A site that mixes exposed hydrocarbon with charged and hydrogen-bonding groups poses a chemical problem: a binder must cover the greasy surface without stranding the polar groups. Here the site belonged to a bacterial DUF3108 domain-containing protein, and the binder was a helical minibinder of 80 residues. All structures and changes in binding were computed, and none was checked by experiment.

Target: MKNTVLLIIYILTILYADDSYPFKSGEKLHYDVSFAGIKAGNAYLEVIDNNESKINNEIHIRFVAKTSFPFSSVYLIDDQIDTWLDINDLYTKKIKRSIKQGNYKKESETKNYYEESISVTNKDTTLINGFLFDPYSLFYLLRTKPLILGQTIKINTFNGKKITPIQIVTKAEETINTVFGSFNCLVIKPFREGSTLLKNKGDMMIWFSNDKKRLPIQIKIKLQYGSMLLKIKEINL

Starting binder: MSKEELMTALAIIAISFDIFEWIILGGDDVEDFLEEEEERLEDIYDTIYGDDDDDDERKRRVFRRILQLIKDLLDVDDDD

The two are predicted to dock like this:
């Protein structure tokens, strides 16, 4: 009788494991997207609340990017990426891309079968090894990691064809002013080991709030003649 | 805003969302990246200049300039 109750308590504790993360189902983060200071659109990152993911021990993340007025009156961009992550280690189980830009439309789906060491993208099968991550899951994986100045995290990414090892370094601590006030942020920079990222002069930085939530406050892609900037506009926790 | 300026702005906006993935996932072949983007750029062009546009010289000039601008933004050597 008492051992059954203890087992039930342990099972209930395991079933709420995603509550230990700094994010939970229903979280939605909205961004203004600009290029070279000109507002271009909106994007959001969302943790989707659905029963199927809960049953499958998955976290369902959605990224959406859209053009906003005035560009939306000329050309509609409405891109959606869905990724399903293992609830314990956040590696990518499935990623689905739905690209809608004017009359251009493209759909793709990648499923990773780790026990069989294969990945299937549409009809094409690729051999894989080890746990793999997608670019959109990185925002959530990194929220669960210690981000320590000068320290590097190594991650294998996968696009459905190629495994790319990347390194992520915590470069700095900076204050970012937002519509919600100032955030003290940890600045991280991804790069490829043995890569020419800096040689290409393209650069990427991510600002995570230096608090328990580790919110991605700002994302910047620096190019030679301008930057693409995603800056937090709305936070629904 | 001129049509060419609008084409440039929309092209950069559309491609910027793919640059994030391209940088993370092995962005060491910009020519392959640009080939995948050309269909999208053609759709933008048709939206701005019209589906019935028959000025092939302008289209080639606009695409050459846009593709070169994107290469310059990514700071890639022009071997071709």
């Amino acid at each position: 009788m008492k051992n059954t109750v203890l087992l039930i308590i342990y099972i209930l504790t395991i079933l709420y494991a995603d509550d230990s993360y700094p994010f939970k189902s229903g979280e939605k983060l909205h961004y203004d997207v600009s290029f070279a200071g000109i507002k271009a659109g909106n994007a959001y990152l969302e943790v989707i609340d659905n029963n199927e993911s809960k049953i499958n021990n998955e976290i369902h993340i959605r990224f959406v990017a859209k053009t906003s007025f005035p560009f939306s009156s000329v050309y509609l961009i409405d891109d959606q990426i869905d990724t399903w992550l293992d609830i314990n280690d956040l590696y990518t189980k499935k990623i689905k891309r739905s690209i809608k830009q004017g009359n251009y439309k493209k759909e793709s789906e990648t499923k990773n079968y780790y026990e069989e060491s294969i990945s299937v993208t549409n009809k094409d099968t690729t051999l894989i090894n080890g746990f793999l991550f997608d670019p959109y899951s990185l925002f959530y994986l990194l929220r669960t990691k210690p981000l320590i100045l000068g320290q590097t995290i190594k991650i294998n990414t996968f696009n459905g064809k190629k495994i790319t090892p990347i390194q992520i370094v915590t470069k700095a601590e900076e204050t970012i002013n937002t519509v919600f006030g100032s955030f003290n942020c940890l600045v991280i920079k991804p790069f490829r080991e043995g890569s020419t990222l800096l040689k290409n002069k393209g650069d990427m930085m991510i600002w995570f709030s230096n608090d328990k939530k580790r919110l991605p406050i700002q994302i910047k892609i620096k190019l030679q003649y301008g930057s693409m900037l995603l800056k937090i506009k709305e936070i629904n926790l | 805003m001129s049509k060419e300026e609008l084409m440039t702005a929309l092209a950069i906006i559309a491609i910027s969302f793919d640059i994030f993935e391209w940088i993370i996932l092995g962005g060491d072949d910009v020519e392959d990246f640009l080939e995948e983007e050309e269909e999208r750029l053609e759709d933008i062009y048709d939206t701005i200049y019209g589906d019935d546009d028959d000025d092939d010289e302008r289209k080639r000039r606009v695409f050459r300039r846009i593709l070169q601008l994107i290469k310059d933004l990514l700071d890639v050597d022009d071997d071709d």

Each trial edited the current lead, at first the starting binder, and only improvements were kept.

## Trial 1: Asp28 and Asp75

Relative to the current lead, glycine in place of both Asp28 and Asp75 made a roughly equivalent predicted binder. Loop position 28 lost its salt bridge with target Lys162, while position 75 had only grazed the target. The bridge seemed dispensable.

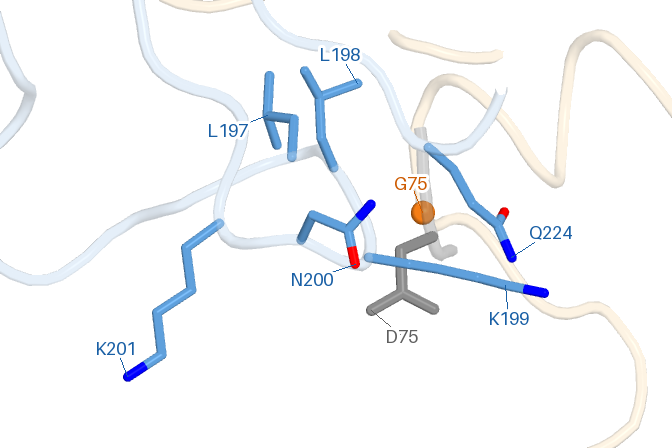
Glycine in place of Asp75 near target Lys199 and Asn200, with the old side chain gray, the new orange and target residues blue. Dashes in these pictures mark polar contacts in a single prediction; the text counts only contacts that most of the models share.

## Trial 2: Leu10 and Ile44

Once the binder acquired tryptophan in place of Leu10 and alanine in place of Ile44, the complex was predicted to be less stable. Both positions still met target Tyr75, but position 10 lost target Phe71. The bulky indole may have fitted these rings poorly, though the shorter alanine could also have contributed.

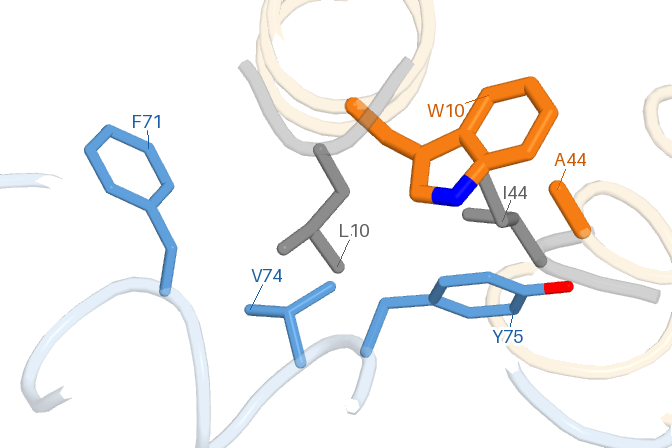
Tryptophan in place of Leu10 and alanine in place of Ile44, with target Phe71, Val74 and Tyr75.

## Trial 3: Phe17 and Asp43

For tyrosine in place of Phe17 and valine in place of Asp43, the prediction was little change in binding. The tyrosine gained a hydrogen bond to the backbone of target Lys66, while the valine gave up those to target Tyr75 and Asn103. Gain and loss may have cancelled.

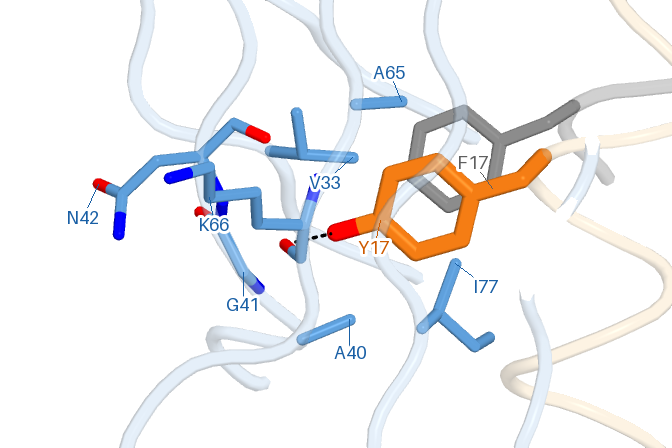
Tyrosine in place of Phe17, with target Val33, Ala65, Lys66 and Ile77.

## Trial 4: Ile24 and Asp43

Within the binder, methionine in place of Ile24 and serine in place of Asp43 increased predicted affinity. The flexible methionine stayed against target Pro135 and Met204 and reached target Leu138. On helix 2, the serine kept the hydrogen bonds to target Tyr75 and Asn103 and added the target backbone at Gln101 and Tyr104 as partners, suggesting that a small hydroxyl suited this turn. Both edits were carried forward.

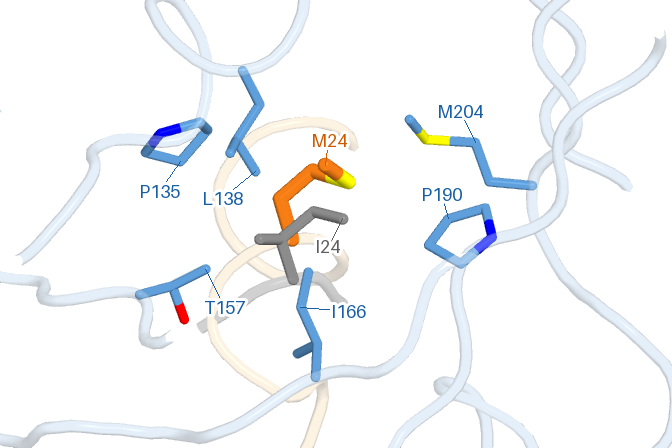
Methionine in place of Ile24, with target Pro135, Leu138, Pro190 and Met204.

## Trial 5: Phe17 and Glu21

With serine in place of Phe17 and aspartate in place of Glu21, the target was predicted to be engaged less well than by the current lead. The aspartate preserved the salt bridge with target Arg97. The serine traded packing against target Val33, Ala65, Lys66 and Ile77 for a hydrogen bond to target Asp79, probably poor compensation for the lost hydrophobic burial.

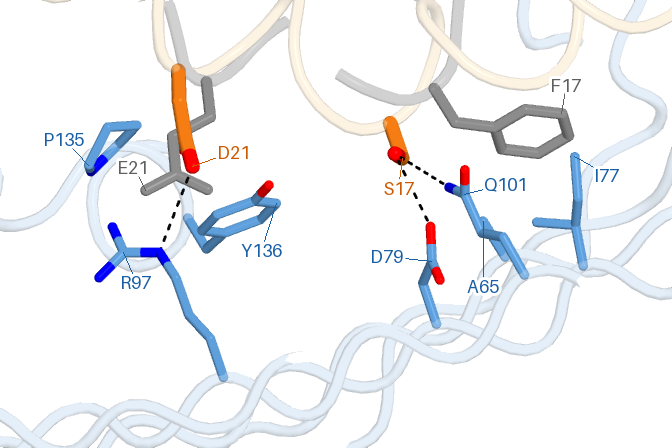
Serine in place of Phe17 and aspartate in place of Glu21, with target Ile77, Asp79 and Arg97.

## Trial 6: Val76 and Asp79

Applied to the binder's tail, asparagine in place of Val76 and glycine in place of Asp79 were predicted to be neutral for binding. Neither original residue had a lasting contact, and the asparagine's new one with target Asn200 brought no evident benefit.

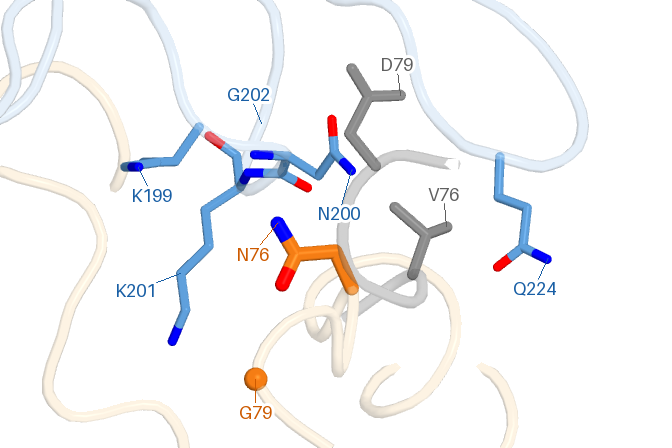
Asparagine in place of Val76 and glycine in place of binder Asp79, with target Asn200 and Gln224.

## Trial 7: Ser16 and Glu21

Compared with the current lead, leucine in place of Ser16 and aspartate in place of Glu21 gave a better predicted binder. Serine had touched only target Met228, whereas leucine also reached target Phe35, plausibly a better match for these nonpolar neighbors. The aspartate still bonded to target Arg97 and Tyr136. Its presence in the unfavorable trial 5 hinted that the accompanying edit mattered. Both edits were kept.

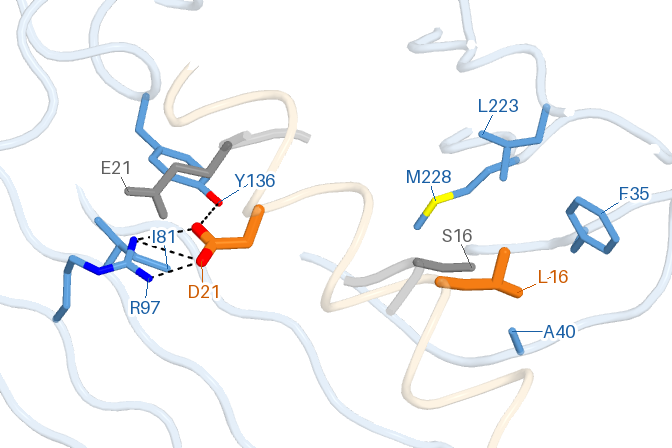
Leucine in place of Ser16 and aspartate in place of Glu21, with target Phe35, Arg97, Tyr136 and Met228.

## Trial 8: Phe17 and Phe20

Given glutamine in place of Phe17 and leucine in place of Phe20, the complex was expected to be less stable. The polar glutamine left the patch around target Ile77, and the smaller leucine lost target Ile221, Met228 and Leu230. The binder also shifted, so neither loss could be singled out.

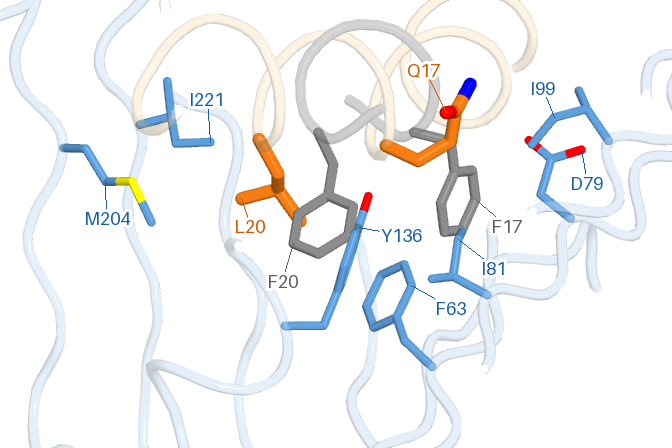
Glutamine in place of Phe17 and leucine in place of Phe20 near target Phe63, Asp79 and Tyr136, with the old binder overlaid on the new pose.

## Trial 9: Leu6 and Leu74

The prediction for isoleucine in place of Leu6 and asparagine in place of Leu74 was reduced binding. Position 6 brushed target Val74 before and after, and position 74 lost only a glancing contact with target Lys201. These marginal contacts did not explain the result.

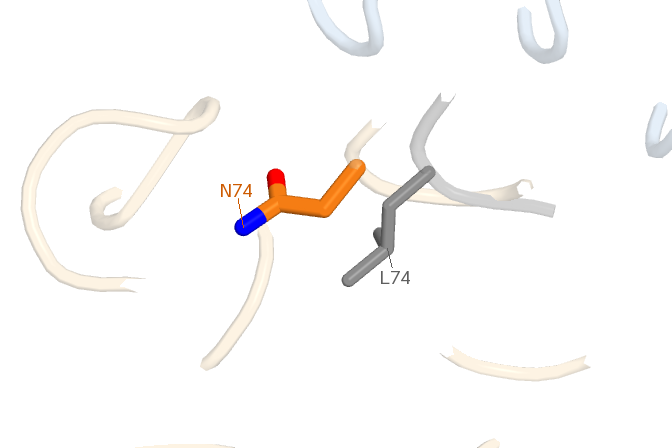
Asparagine in place of Leu74, with the old binder overlaid on the new pose and no target residue near enough to draw.

## Trial 10: Leu16 and Asp72

Tyrosine in place of Leu16 and glycine in place of Asp72 greatly decreased the binder's computed affinity. The tyrosine retained target Phe35 and Met228 and hydrogen-bonded to the backbone of target Gly226, but the binder moved, perhaps to accommodate the ring. The glycine lost contact with target Tyr225 and may have loosened helix 3.

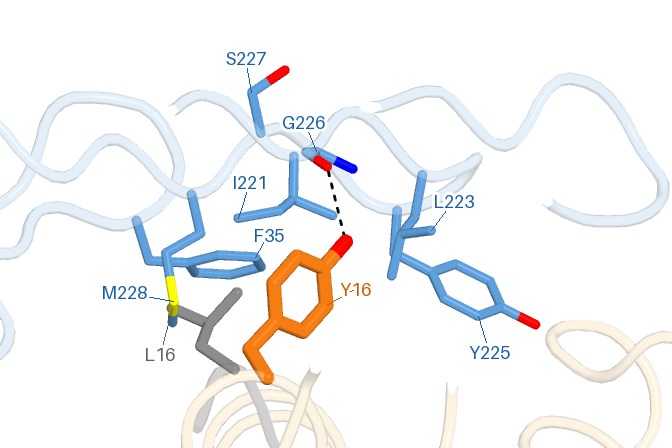
Tyrosine in place of Leu16, with target Phe35, Leu223, Gly226 and Met228.

## Trial 11: Met24 and Gly26

With isoleucine in place of Met24 and lysine in place of Gly26, modelled binding about matched that of the current lead. Isoleucine still lay against target Pro135 and Met204, and its backbone took over the hydrogen bond from position 26 to target Arg192. Either hydrophobic residue appeared acceptable at position 24.

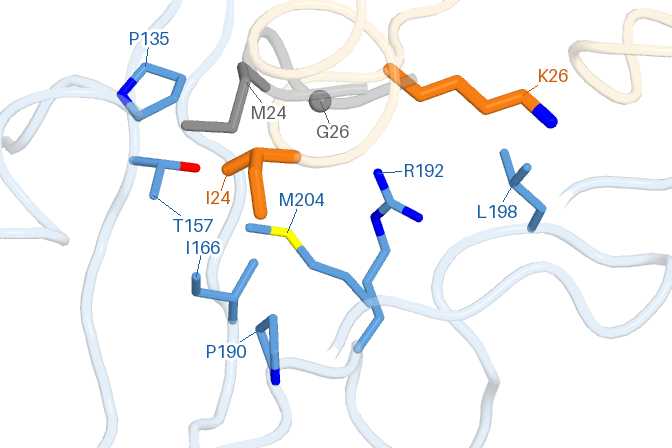
Isoleucine in place of Met24 and lysine in place of Gly26, with target Pro135, Arg192 and Met204.

## Trial 12: Leu10 and Asp21

Alanine in place of Leu10 and asparagine in place of Asp21 were predicted to be highly detrimental to binding. Alanine no longer reached target Tyr75. The uncharged asparagine lost the bonds to target Arg97 and Tyr136 and turned to target Asp79. Lost packing, lost charge or both could have been responsible.

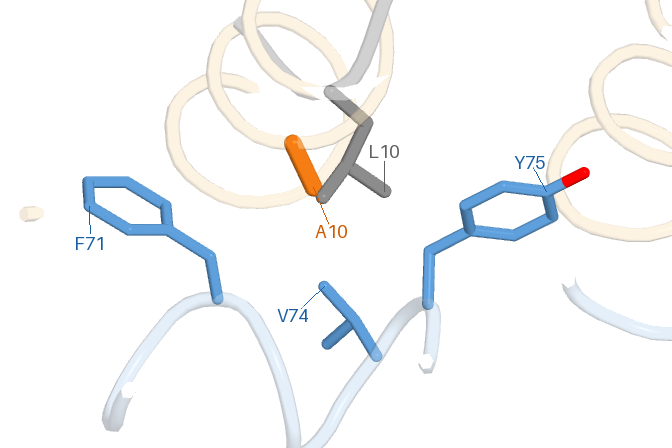
Alanine in place of Leu10, with target Phe71, Val74 and Tyr75.

## Trial 13: Leu73 and Val76

Against the current lead, tryptophan in place of Leu73 and aspartate in place of Val76 made a poorer predicted binder. Tryptophan reached target Tyr225 but lost a backbone hydrogen bond with target Gln224. Aspartate exchanged contact with target Lys201 for hydrogen bonds to target Asn200 and Gln224, which may not have repaid the cost of desolvating a carboxylate.

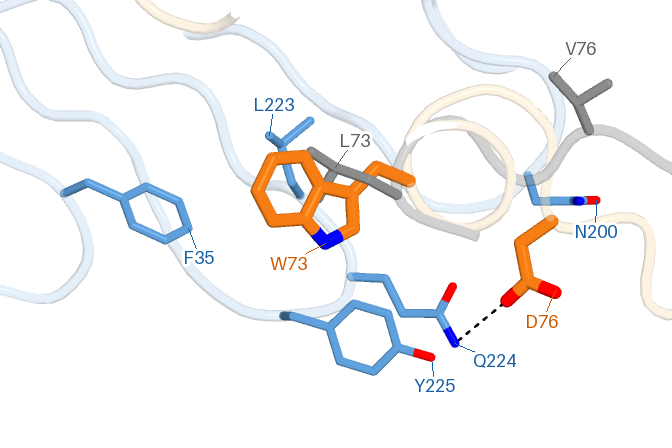
Tryptophan in place of Leu73 and aspartate in place of Val76 near target Asn200, Gln224 and Tyr225, with the old binder overlaid on the new pose.

## Trial 14: Leu10 and Arg40

When the binder took on glutamine in place of Leu10 and methionine in place of Arg40, the modelled complex became far less stable. Glutamine bonded to the backbone of target Phe71 but left target Tyr75, and a polar amide probably suited this aromatic patch poorly. Methionine lost arginine's packing and hydrogen bond with target Tyr104, an equally plausible cause.

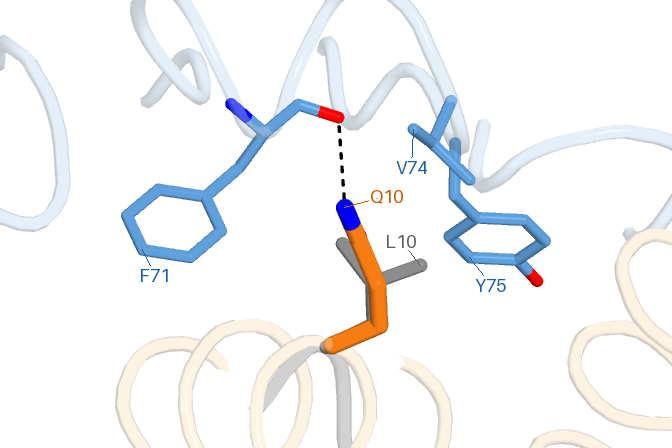
Glutamine in place of Leu10, with target Phe71, Val74 and Tyr75.

## Trial 15: Phe17 and Asp18

For isoleucine in place of Phe17 and asparagine in place of Asp18, the prediction was enhanced binding. Isoleucine retained only target Ile77 from the ring's former partners. Asparagine kept the hydrogen bond to target Gln101 while removing a negative charge beside target Asp79, which probably relieved repulsion. Elsewhere, binder Glu39 gained a salt bridge with target Lys106. Both edits joined the current lead.

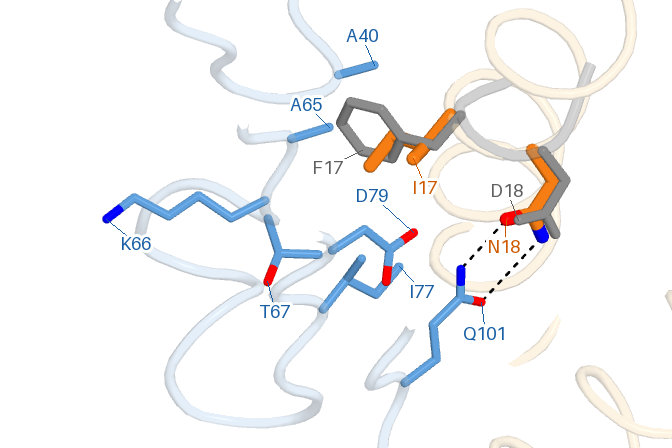
Isoleucine in place of Phe17 and asparagine in place of Asp18, with target Ile77, Asp79 and Gln101.

## Trial 16: Ile17 and Leu25

Within the binder, phenylalanine in place of Ile17 and serine in place of Leu25 lowered predicted affinity. The restored ring regained target Val33 and Ala65, but serine surrendered leucine's packing against target Arg97 and Asn159, and binder Asn18 lost its bond to target Gln101. Broader contact at position 17 apparently did not offset these losses.

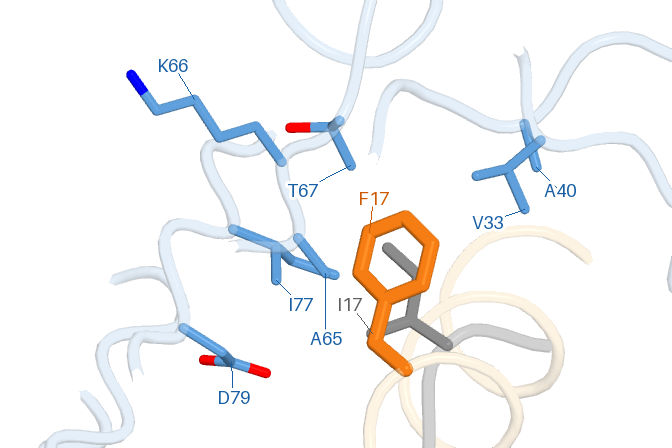
Phenylalanine in place of Ile17, with target Val33, Ala65 and Ile77.

## Trial 17: Arg40 and Asp46

Applied to helix 2, phenylalanine in place of Arg40 and glutamine in place of Asp46 were predicted to harm binding severely. The ring lay against target Tyr104 but could not supply arginine's hydrogen bond, while Asp46 had scarcely met the target. Together with trial 14, this implicated the arginine, although neither trial isolated it.

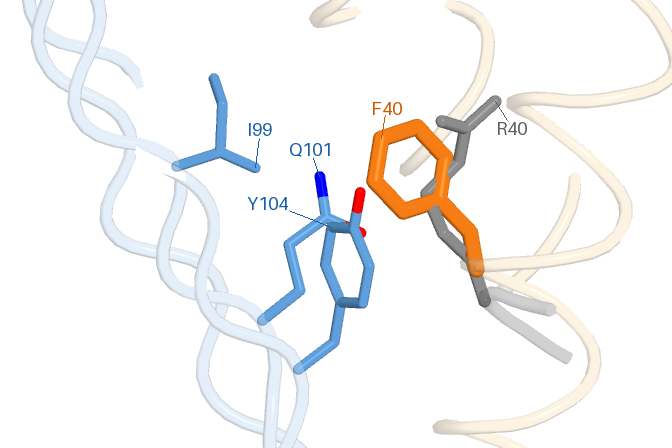
Phenylalanine in place of Arg40, with target Ile99, Gln101 and Tyr104.

## The resulting design

The best design came from trial 15 and was predicted to bind far better than the starting binder. Its retained edits gave it Leu16, Ile17, Asn18, Asp21, Met24 and Ser43.

Final binder: MSKEELMTALAIIAILINIFDWIMLGGDDVEDFLEEEEERLESIYDTIYGDDDDDDERKRRVFRRILQLIKDLLDVDDDD

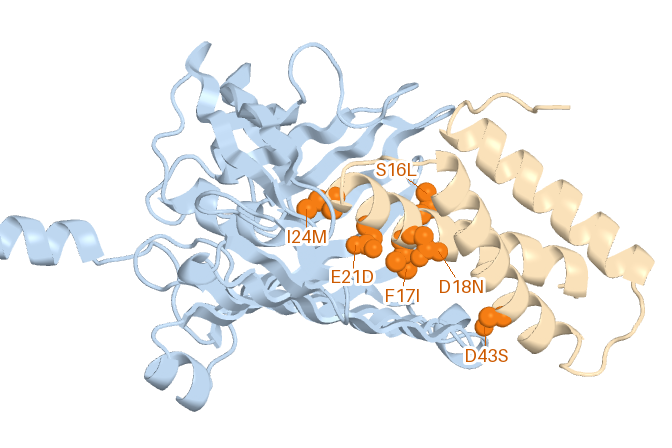
The final complex, with the target pale blue, the binder pale orange and side chains that differ from the start as orange spheres.

Because edits came in pairs, preferences at single positions remained inferences. The predictions favored a hydrophobic face on binder helix 1: leucine at position 10 against target Phe71 and Tyr75, leucine at 16 against target Phe35 and Met228, a nonpolar residue at 17 against target Ile77, and phenylalanine at 20 against target Phe63 and Ile221. Methionine or isoleucine at 24 and leucine at 25 completed that face.

Among polar groups, they favored a neutral amide at binder position 18 near target Asp79, a carboxylate at 21 for target Arg97, arginine at 40 for target Tyr104, and serine at 43 for the target turn around Asn103. They disfavored designs with bulky, tiny or polar replacements for binder Leu10, tyrosine at 16, serine or glutamine at 17, smaller residues at 20 or 25, or uncharged residues at 21 or 40. Edits near the binder's C terminus brought no predicted gain.